# Substitutions in a minibinder against a DUF3303 domain-containing protein

The target was a DUF3303 domain-containing protein from Cyanobacteriota.

Target sequence: MWLVTIYCSAESWRKEATAFNAIVAKYGVKPLATKKMKDDERRIMTFEVEDVSDAESFQDECLTLDGFTGQFESM

Starting minibinder sequence: NAFLKKNAPIKRRFYLADDGSLIGEMLIQVKSEEEYYELRFEAVRQILDLKSKGILKKLRMIVVEKDGKMFVFITVRYVPQ

Backbone model:
């Protein structure tokens, strides 16, 4: 079981949200939380992914979006 | 880790967390996507092995870009002895 966290700015979200949501749908990952920071409006989006190969591929595809960063960790 | 034997970390640090767990932190520059994939493969393989043996609790891997260079920050948490 793996936790994938994706970060983006409010500006990047406005530009890439449709593409990001398509990636989420493509991999069928389970959303756990979405948080918007008050001071800079950065989005932090957390997903649970059962298989490490899917977690890696999901993260890699998200990172192709301009202004998106990510991390993953074992649970 | 075969990758780390060939490519030494820029920074490597170990310390005890408040609960007595050993924390290892490593910062590694990767010069290409191929190096990143090799490092990730080795790290994931090692963590799965060590978790099955009850040695590690957690792996975290963060991709960082700074000054046009790509880095991977790796954090591992060991099971307390």
């Amino acid at each position: 079981m793996w936790l994938v966290t994706i970060y983006c700015s409010a500006e990047s979200w406005r530009k890439e949200a449709t593409a990001f949501n398509a990636i989420v749908a493509k991999y069928g990952v389970k959303p756990l939380a979405t948080k918007k920071m008050k001071d800079d409006e950065r989005r932090i989006m957390t997903f649970e992914v059962e298989d490490v190969s899917d977690a890696e591929s999901f993260q890699d595809e998200c990172l192709t979006l301009d202004g998106f960063t990510g991390q993953f960790e074992s649970m | 880790n075969a990758f780390l034997k060939k490519n030494a970390p820029i920074k490597r640090r170990f310390y005890l967390a408040d609960d007595g767990s050993l924390i290892g932190e490593m910062l590694i520059q990767v010069k290409s996507e191929e190096e990143y994939y090799e490092l990730r493969f080795e790290a994931v393989r090692q963590i799965l092995d060590l978790k099955s043996k009850g040695i590690l609790k957690k792996l975290r891997m963060i991709v960082v870009e700074k000054d046009g260079k790509m880095f991977v920050f790796i954090t591992v948490r060991y099971v307390p002895q």

All structures and changes in binding described here were computed, not measured.

## p.Leu59Tyr

The first mutant replaced Leu59, in strand 3 of the binder, with a larger, aromatic tyrosine. The starting design, which served as the initial reference, could not be placed reliably on the target, so Leu59 had no assignable contacts. The predicted effect on binding was unfavorable. The mutant also lacked a dependable placement, leaving no structural explanation, and the reference was retained.

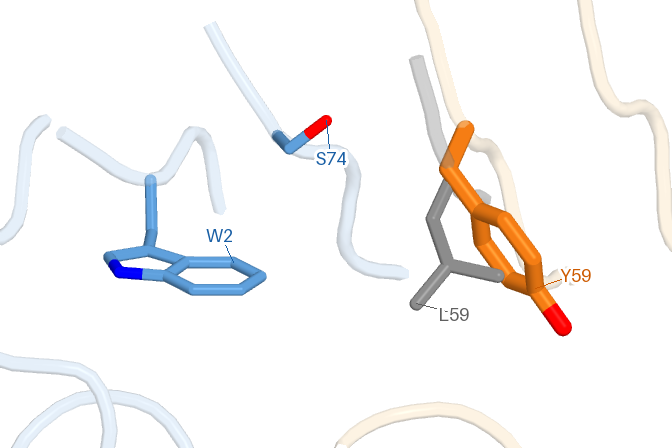
Binder p.Leu59Tyr, with the old side chain in gray, the new one in orange, and target Trp2 and Ser74 in blue. Only one of the repeated predictions is pictured each time, with dashes for its possible hydrogen bonds; the discussion ignores those that don't recur across predictions.

## p.Ile47Tyr

Ile47, in binder helix 2, likewise had no defined contacts when it was changed to tyrosine. Predicted affinity following this substitution turned out far higher. The complex was now modelled with confidence, with Tyr47 lying against target Trp2 and Ser74 and hydrogen bonding to Ser74. An aromatic ring tipped with a hydroxyl probably anchored the helix in a way that the shorter, purely nonpolar isoleucine could not. This mutant became the reference.

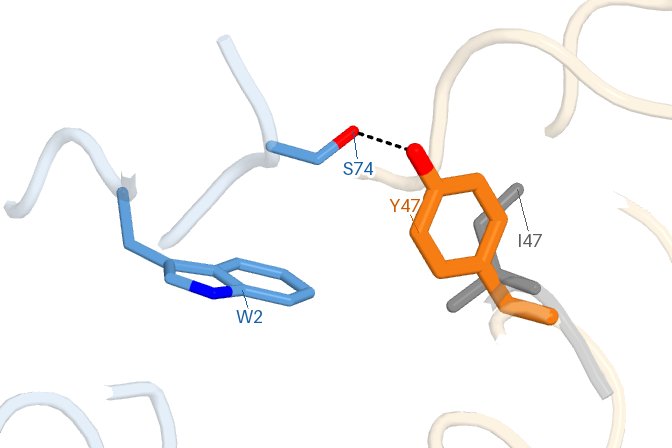
Binder p.Ile47Tyr beside target Trp2 and Ser74.

## p.Leu59Lys

Lysine was introduced at binder Leu59, which in the new reference rested against target Trp2 and hydrogen bonded to Ser74 through its backbone. Modelled binding deteriorated sharply relative to the reference. No reliable arrangement of the complex remained, and the substitution was dropped. Although lysine offered the same backbone groups, its charged side chain was probably a poor replacement for a compact hydrophobic one beside the tryptophan ring.

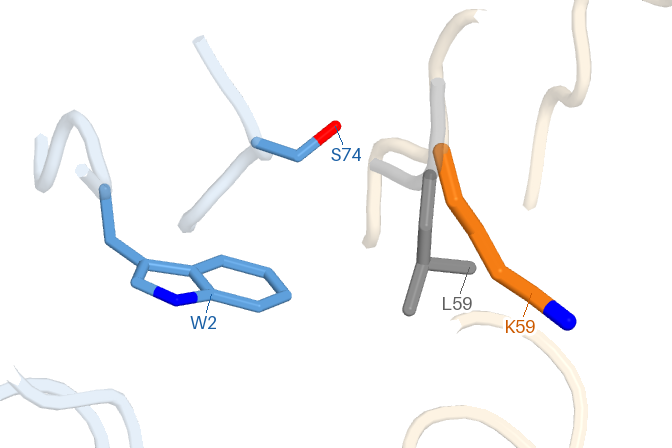
Binder p.Leu59Lys with target Trp2 and Ser74.

## p.Tyr47Gln

Glutamine replaced binder Tyr47, the helix 2 residue that contacted target Trp2 and hydrogen bonded to Ser74. Had this substitution been adopted, the reference was predicted to be much the better binder. The mutant had no well-defined position on the target, and Tyr47 was kept. Because glutamine can also form hydrogen bonds, the result suggested that polarity was insufficient without a broad ring to lay against Trp2.

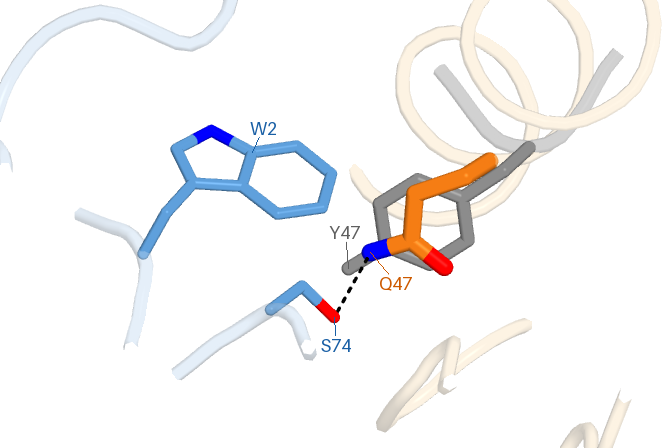
Binder p.Tyr47Gln near target Trp2 and Ser74.

## p.Val63Ile

Binder Val63, in strand 3, shared a backbone hydrogen bond with target Gly70 and was enlarged to isoleucine. The computed effect on binding was favorable. Binder Ile63 preserved that bond and also reached Leu63 in a target helix. The extra methylene probably extended hydrophobic packing while retaining the β-branched shape that suits a strand. The double mutant p.Ile47Tyr/p.Val63Ile was carried forward as the reference.

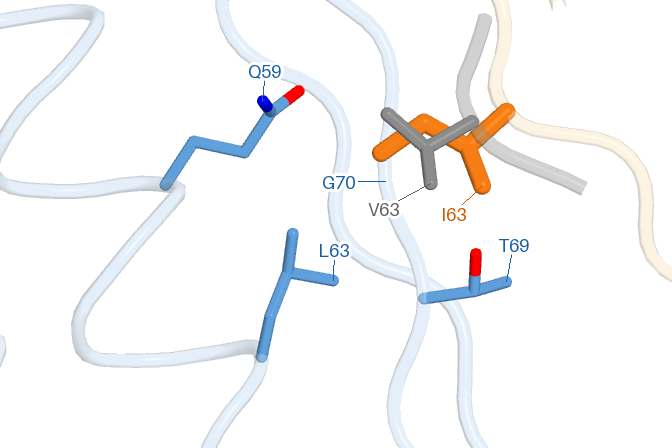
Binder p.Val63Ile with target Gln59, Leu63, Thr69 and Gly70.

## p.Lys58Asn

Asparagine replaced Lys58 of binder strand 3, which lay against target Glu73 and formed a salt bridge with it. Expected affinity after the substitution was essentially unchanged. Asn58 hydrogen bonded to Glu73 and to the backbone of target Ser74. These bonds may have offset the lost ion pair, implying that a positive charge was not essential here. With no clear gain, the reference kept Lys58.

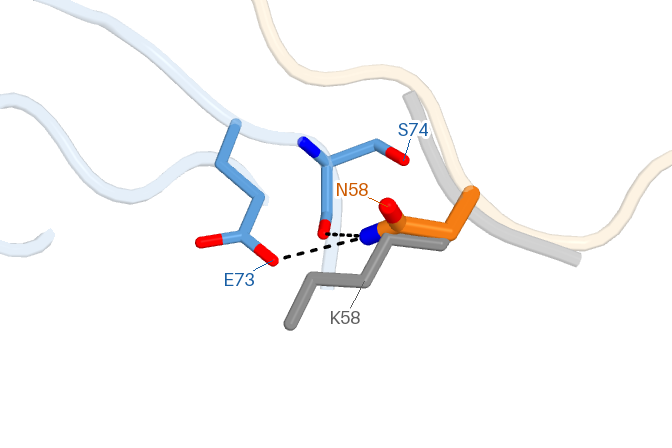
Binder p.Lys58Asn beside target Glu73 and Ser74.

## p.Arg40His

Arg40, in binder helix 2, was changed to histidine. The arginine had packed against target Glu56 and Phe72 and formed salt bridges with Glu56 and Asp60. Predicted binding fell far below that of the reference. The mutant could not be positioned with confidence and was set aside. Histidine, being shorter and mostly uncharged at neutral pH, was probably unable to engage these acidic residues on successive turns of the target helix.

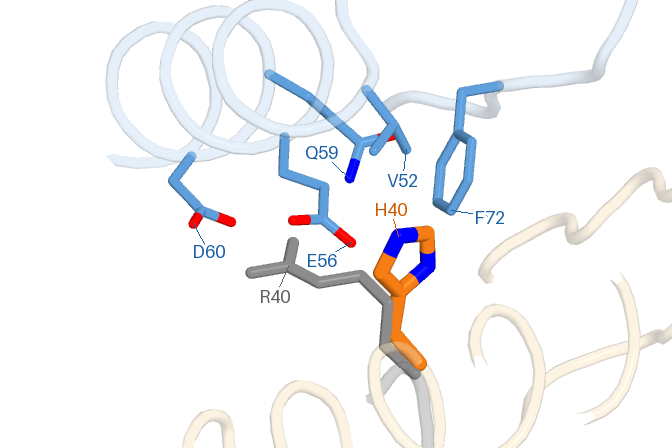
Binder p.Arg40His, superimposed on the reference pose, with target Val52, Glu56, Gln59, Asp60 and Phe72.

## p.Tyr36Leu

Leucine took the place of Tyr36 in binder helix 2, a hydrogen-bonding partner of target Gln59. With this change made, the reference was expected to be the better binder by a wide margin. Leu36 made no persistent contact with the target, presumably because it had neither the reach of tyrosine nor a polar group to offer the glutamine amide. Tyr36 was retained.

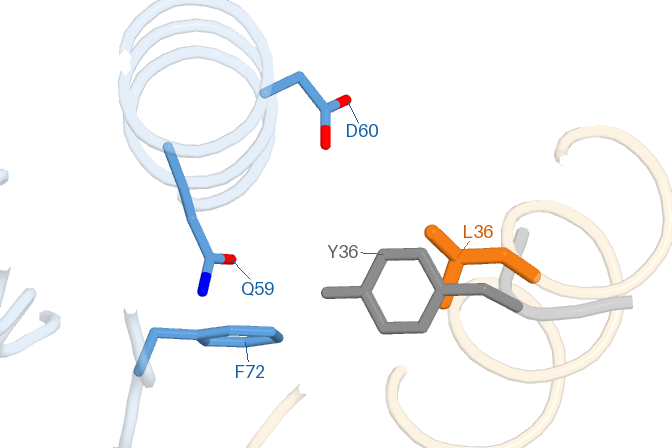
Binder p.Tyr36Leu with target Gln59, Asp60 and Phe72.

## p.Arg40Asn

This mutant exchanged binder Arg40, the partner of target Glu56, Asp60 and Phe72, for asparagine. The modelled effect on binding was strongly unfavorable. No trustworthy binding geometry emerged, and the reference stood. A short, neutral amide probably supplied neither the charge to pair with the carboxylates nor the length to pack against Phe72. The tolerance for asparagine seen at binder position 58 therefore did not extend to this basic residue.

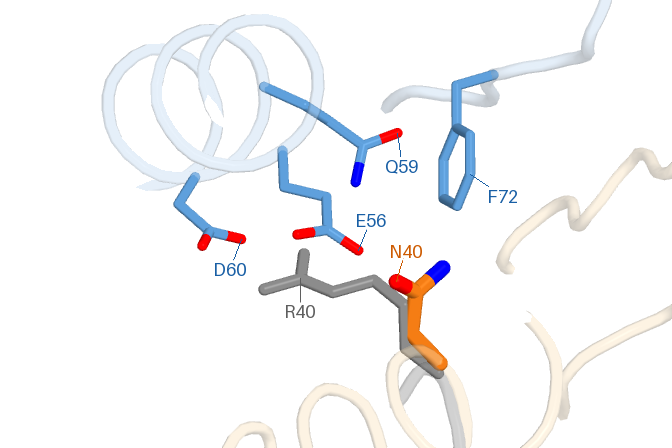
Binder p.Arg40Asn, overlaid on the reference pose, with target Glu56, Gln59, Asp60 and Phe72.

## p.Arg60Tyr

Arg60 of binder strand 3, which leaned against target Glu73, was replaced with tyrosine. Computed affinity following the substitution proved much lower. Tyr60 still touched Glu73 and added packing and a hydrogen bond with target Gln71, but binder Ile63 lost its contact with target Leu63. The ring may have shifted the strand enough for that loss to outweigh the local gains, although the contacts only partly explained so large an effect. Arg60 was kept.

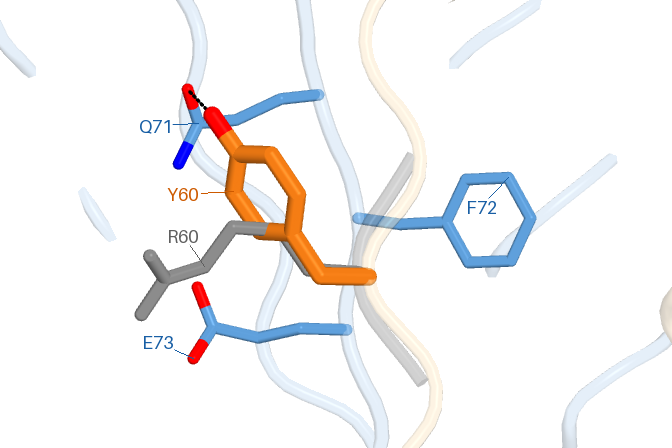
Binder p.Arg60Tyr alongside target Gln71, Phe72 and Glu73.

## p.Leu59Tyr in the p.Ile47Tyr/p.Val63Ile background

Tyrosine was again substituted for binder Leu59, this time in a reference where the leucine contacted target Trp2 and its backbone bonded to Ser74. Binding deteriorated markedly against the reference in the prediction. Tyr59 preserved those interactions and also reached target Phe72, yet packing was lost between binder Lys58 and target Glu73, and between binder Ile63 and target Leu63. The bulkier side chain plausibly disturbed the fit of the strand on either side, and it was not adopted.

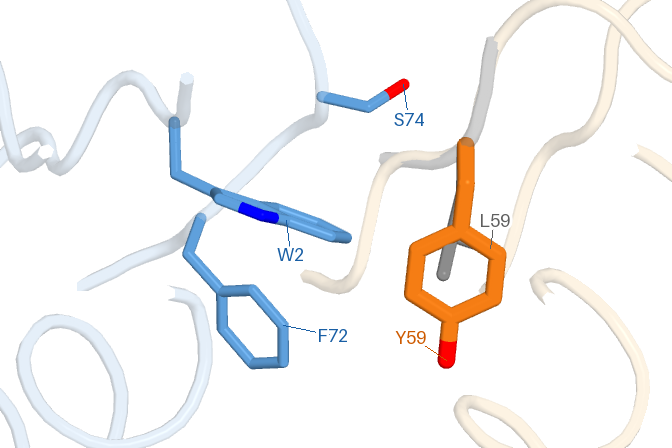
Binder p.Leu59Tyr with target Trp2, Phe72 and Ser74.

## p.Arg40Lys

Binder Arg40, which bridged target Glu56 and Asp60 and touched Phe72, was changed to lysine, another positively charged residue. Had the substitution gone ahead, the reference would have been by far the stronger predicted binder. The mutant did not settle into a reliable complex and was discarded. Charge alone thus seemed inadequate, and the site probably depended on the longer reach and flat, hydrogen-bond-rich guanidinium group of arginine.

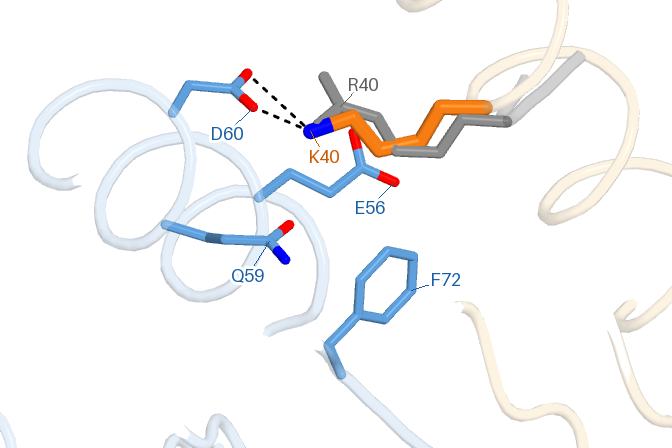
Binder p.Arg40Lys near target Glu56, Gln59, Asp60 and Phe72.

## p.Tyr47Trp

Tryptophan replaced binder Tyr47, which sat against target Trp2 and Ser74 and hydrogen bonded to the latter. The calculated effect on binding was unfavorable. Trp47 maintained the packing but not the hydrogen bond, and the reference kept its tyrosine. The penalty was milder than that of glutamine, consistent with an aromatic ring providing the main anchor and the tyrosine hydroxyl strengthening it.

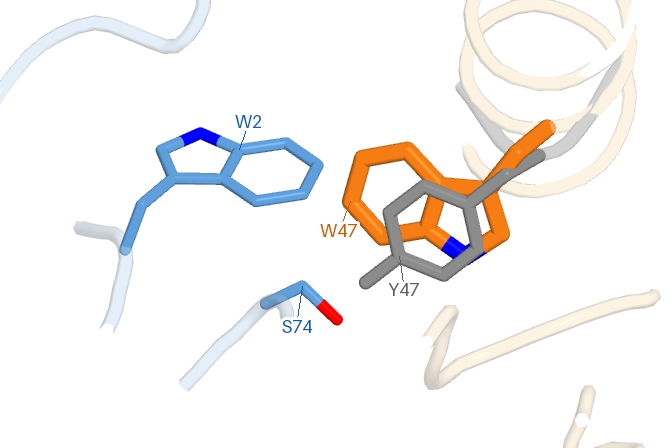
Binder p.Tyr47Trp beside target Trp2 and Ser74.

## p.Arg40Trp

Tryptophan was next placed at binder position 40, where arginine had engaged target Glu56, Asp60 and Phe72. Predicted affinity after this change came out far lower. The placement of the binder became uncertain, so no new contacts could be assigned. An indole could in principle pack against phenylalanine, but its bulk and lack of charge probably suited the neighboring acidic residues poorly. The reference was unchanged.

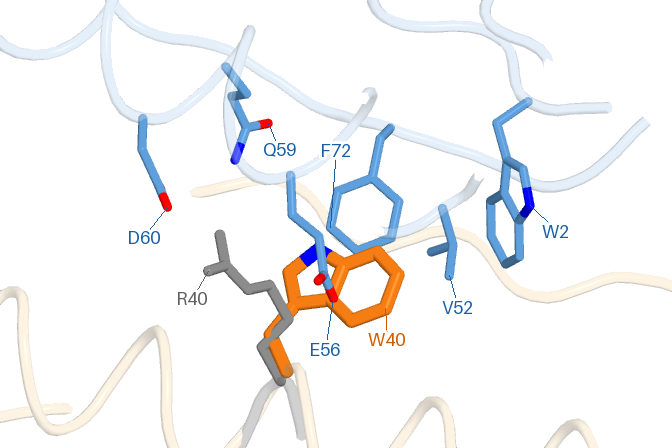
Binder p.Arg40Trp, superimposed on the reference pose, with target Trp2, Val52, Glu56, Gln59, Asp60 and Phe72.

## p.Arg40Tyr

In this mutant, tyrosine replaced binder Arg40, the salt-bridge partner of target Glu56 and Asp60. Modelled binding declined steeply relative to the reference. Tyr40 still packed against Glu56 and Phe72 and hydrogen bonded to the backbone of target Val52, but the salt bridges were gone.

Other contacts changed as well. Binder Tyr36 left target Gln59 to pack and hydrogen bond with Glu56, binder Val44 separated from target Phe72, and binder Ile63 lost its backbone bond to target Gly70. These shifts suggested that arginine helped hold the wider interface in alignment, and it was retained.

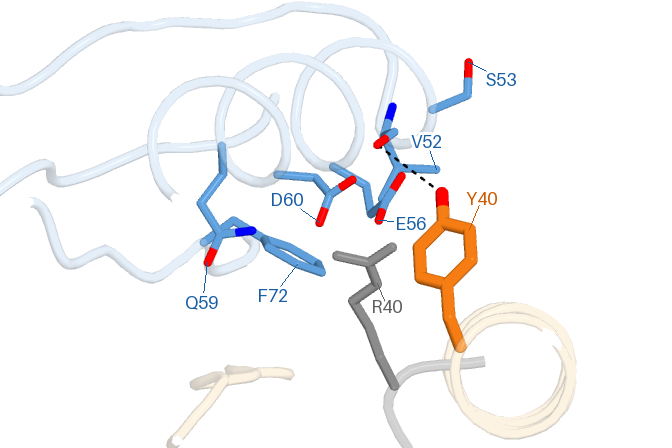
Binder p.Arg40Tyr with target Val52, Ser53, Glu56, Gln59, Asp60 and Phe72.

## p.Ile62Glu

Ile62, in binder strand 3, contacted target Gln71 and was changed to glutamate. With the substitution in place, the mutant was predicted to roughly match the reference as a binder. Glu62 remained against Gln71, which binder Arg60 now touched as well. Acceptance of either a hydrophobic or a charged side chain suggested a partly solvent-exposed position. The substitution was not carried forward.

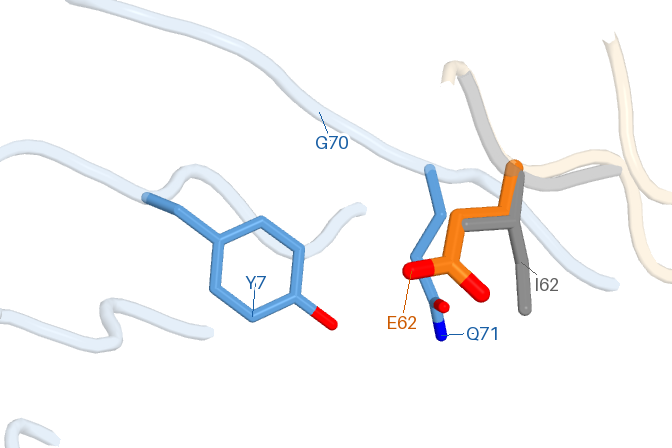
Binder p.Ile62Glu near target Tyr7, Gly70 and Gln71.

## p.Val44Ile

Isoleucine replaced Val44 of binder helix 2, which nestled against target Val52 and Phe72. The predicted effect on binding was highly unfavorable. Ile44 kept those partners and additionally touched target Glu56, so the contacts gave no obvious explanation. One possibility was that the added methylene crowded a snug site beside the glutamate engaged by binder Arg40. Val44 was kept.

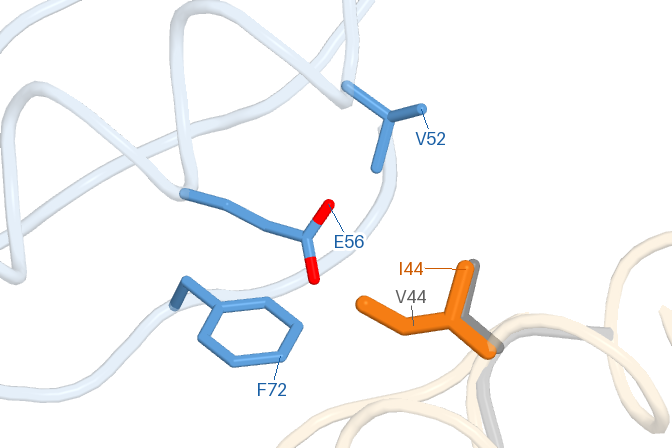
Binder p.Val44Ile with target Val52, Glu56 and Phe72.

## p.Ile47Tyr/p.Val63Ile and the preferences of the target

The best design of the series was p.Ile47Tyr/p.Val63Ile, which had a confidently modelled interface and was predicted to bind far better than the starting design.

Final minibinder sequence: NAFLKKNAPIKRRFYLADDGSLIGEMLIQVKSEEEYYELRFEAVRQYLDLKSKGILKKLRMIIVEKDGKMFVFITVRYVPQ

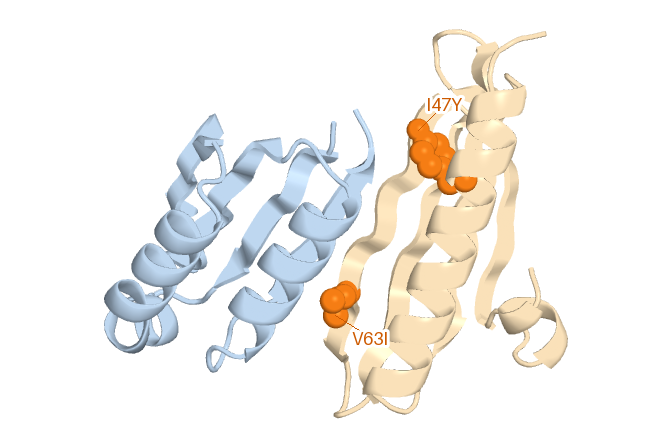
The whole final complex, with the target in pale blue, the binder in pale orange, and the side chains changed by p.Ile47Tyr/p.Val63Ile as orange spheres.

On binder helix 2, the predictions favored Tyr47 for aromatic packing against target Trp2 and a hydrogen bond to Ser74. They also favored Arg40 opposite target Glu56, Asp60 and Phe72, Tyr36 within hydrogen-bonding reach of target Gln59, and the small, hydrophobic Val44 against target Val52 and Phe72.

Binder strand 3 paired with the target backbone, joining Leu59, Met61 and Ile63 to target Ser74, Phe72 and Gly70, respectively. Medium-sized hydrophobic side chains were preferred, with Leu59 against target Trp2 and Ile63 against target Leu63. Met61 also packed against Phe72 but was never varied. Binder positions 58 and 62 were more permissive, accepting asparagine and glutamate, respectively.

The predictions argued against replacing binder Arg40, even with lysine, and against giving up the tyrosines at 36 and 47. They likewise disfavored charge or an aromatic ring at 59, tyrosine at 60 and extra bulk at 44, even where a larger side chain gained local contacts.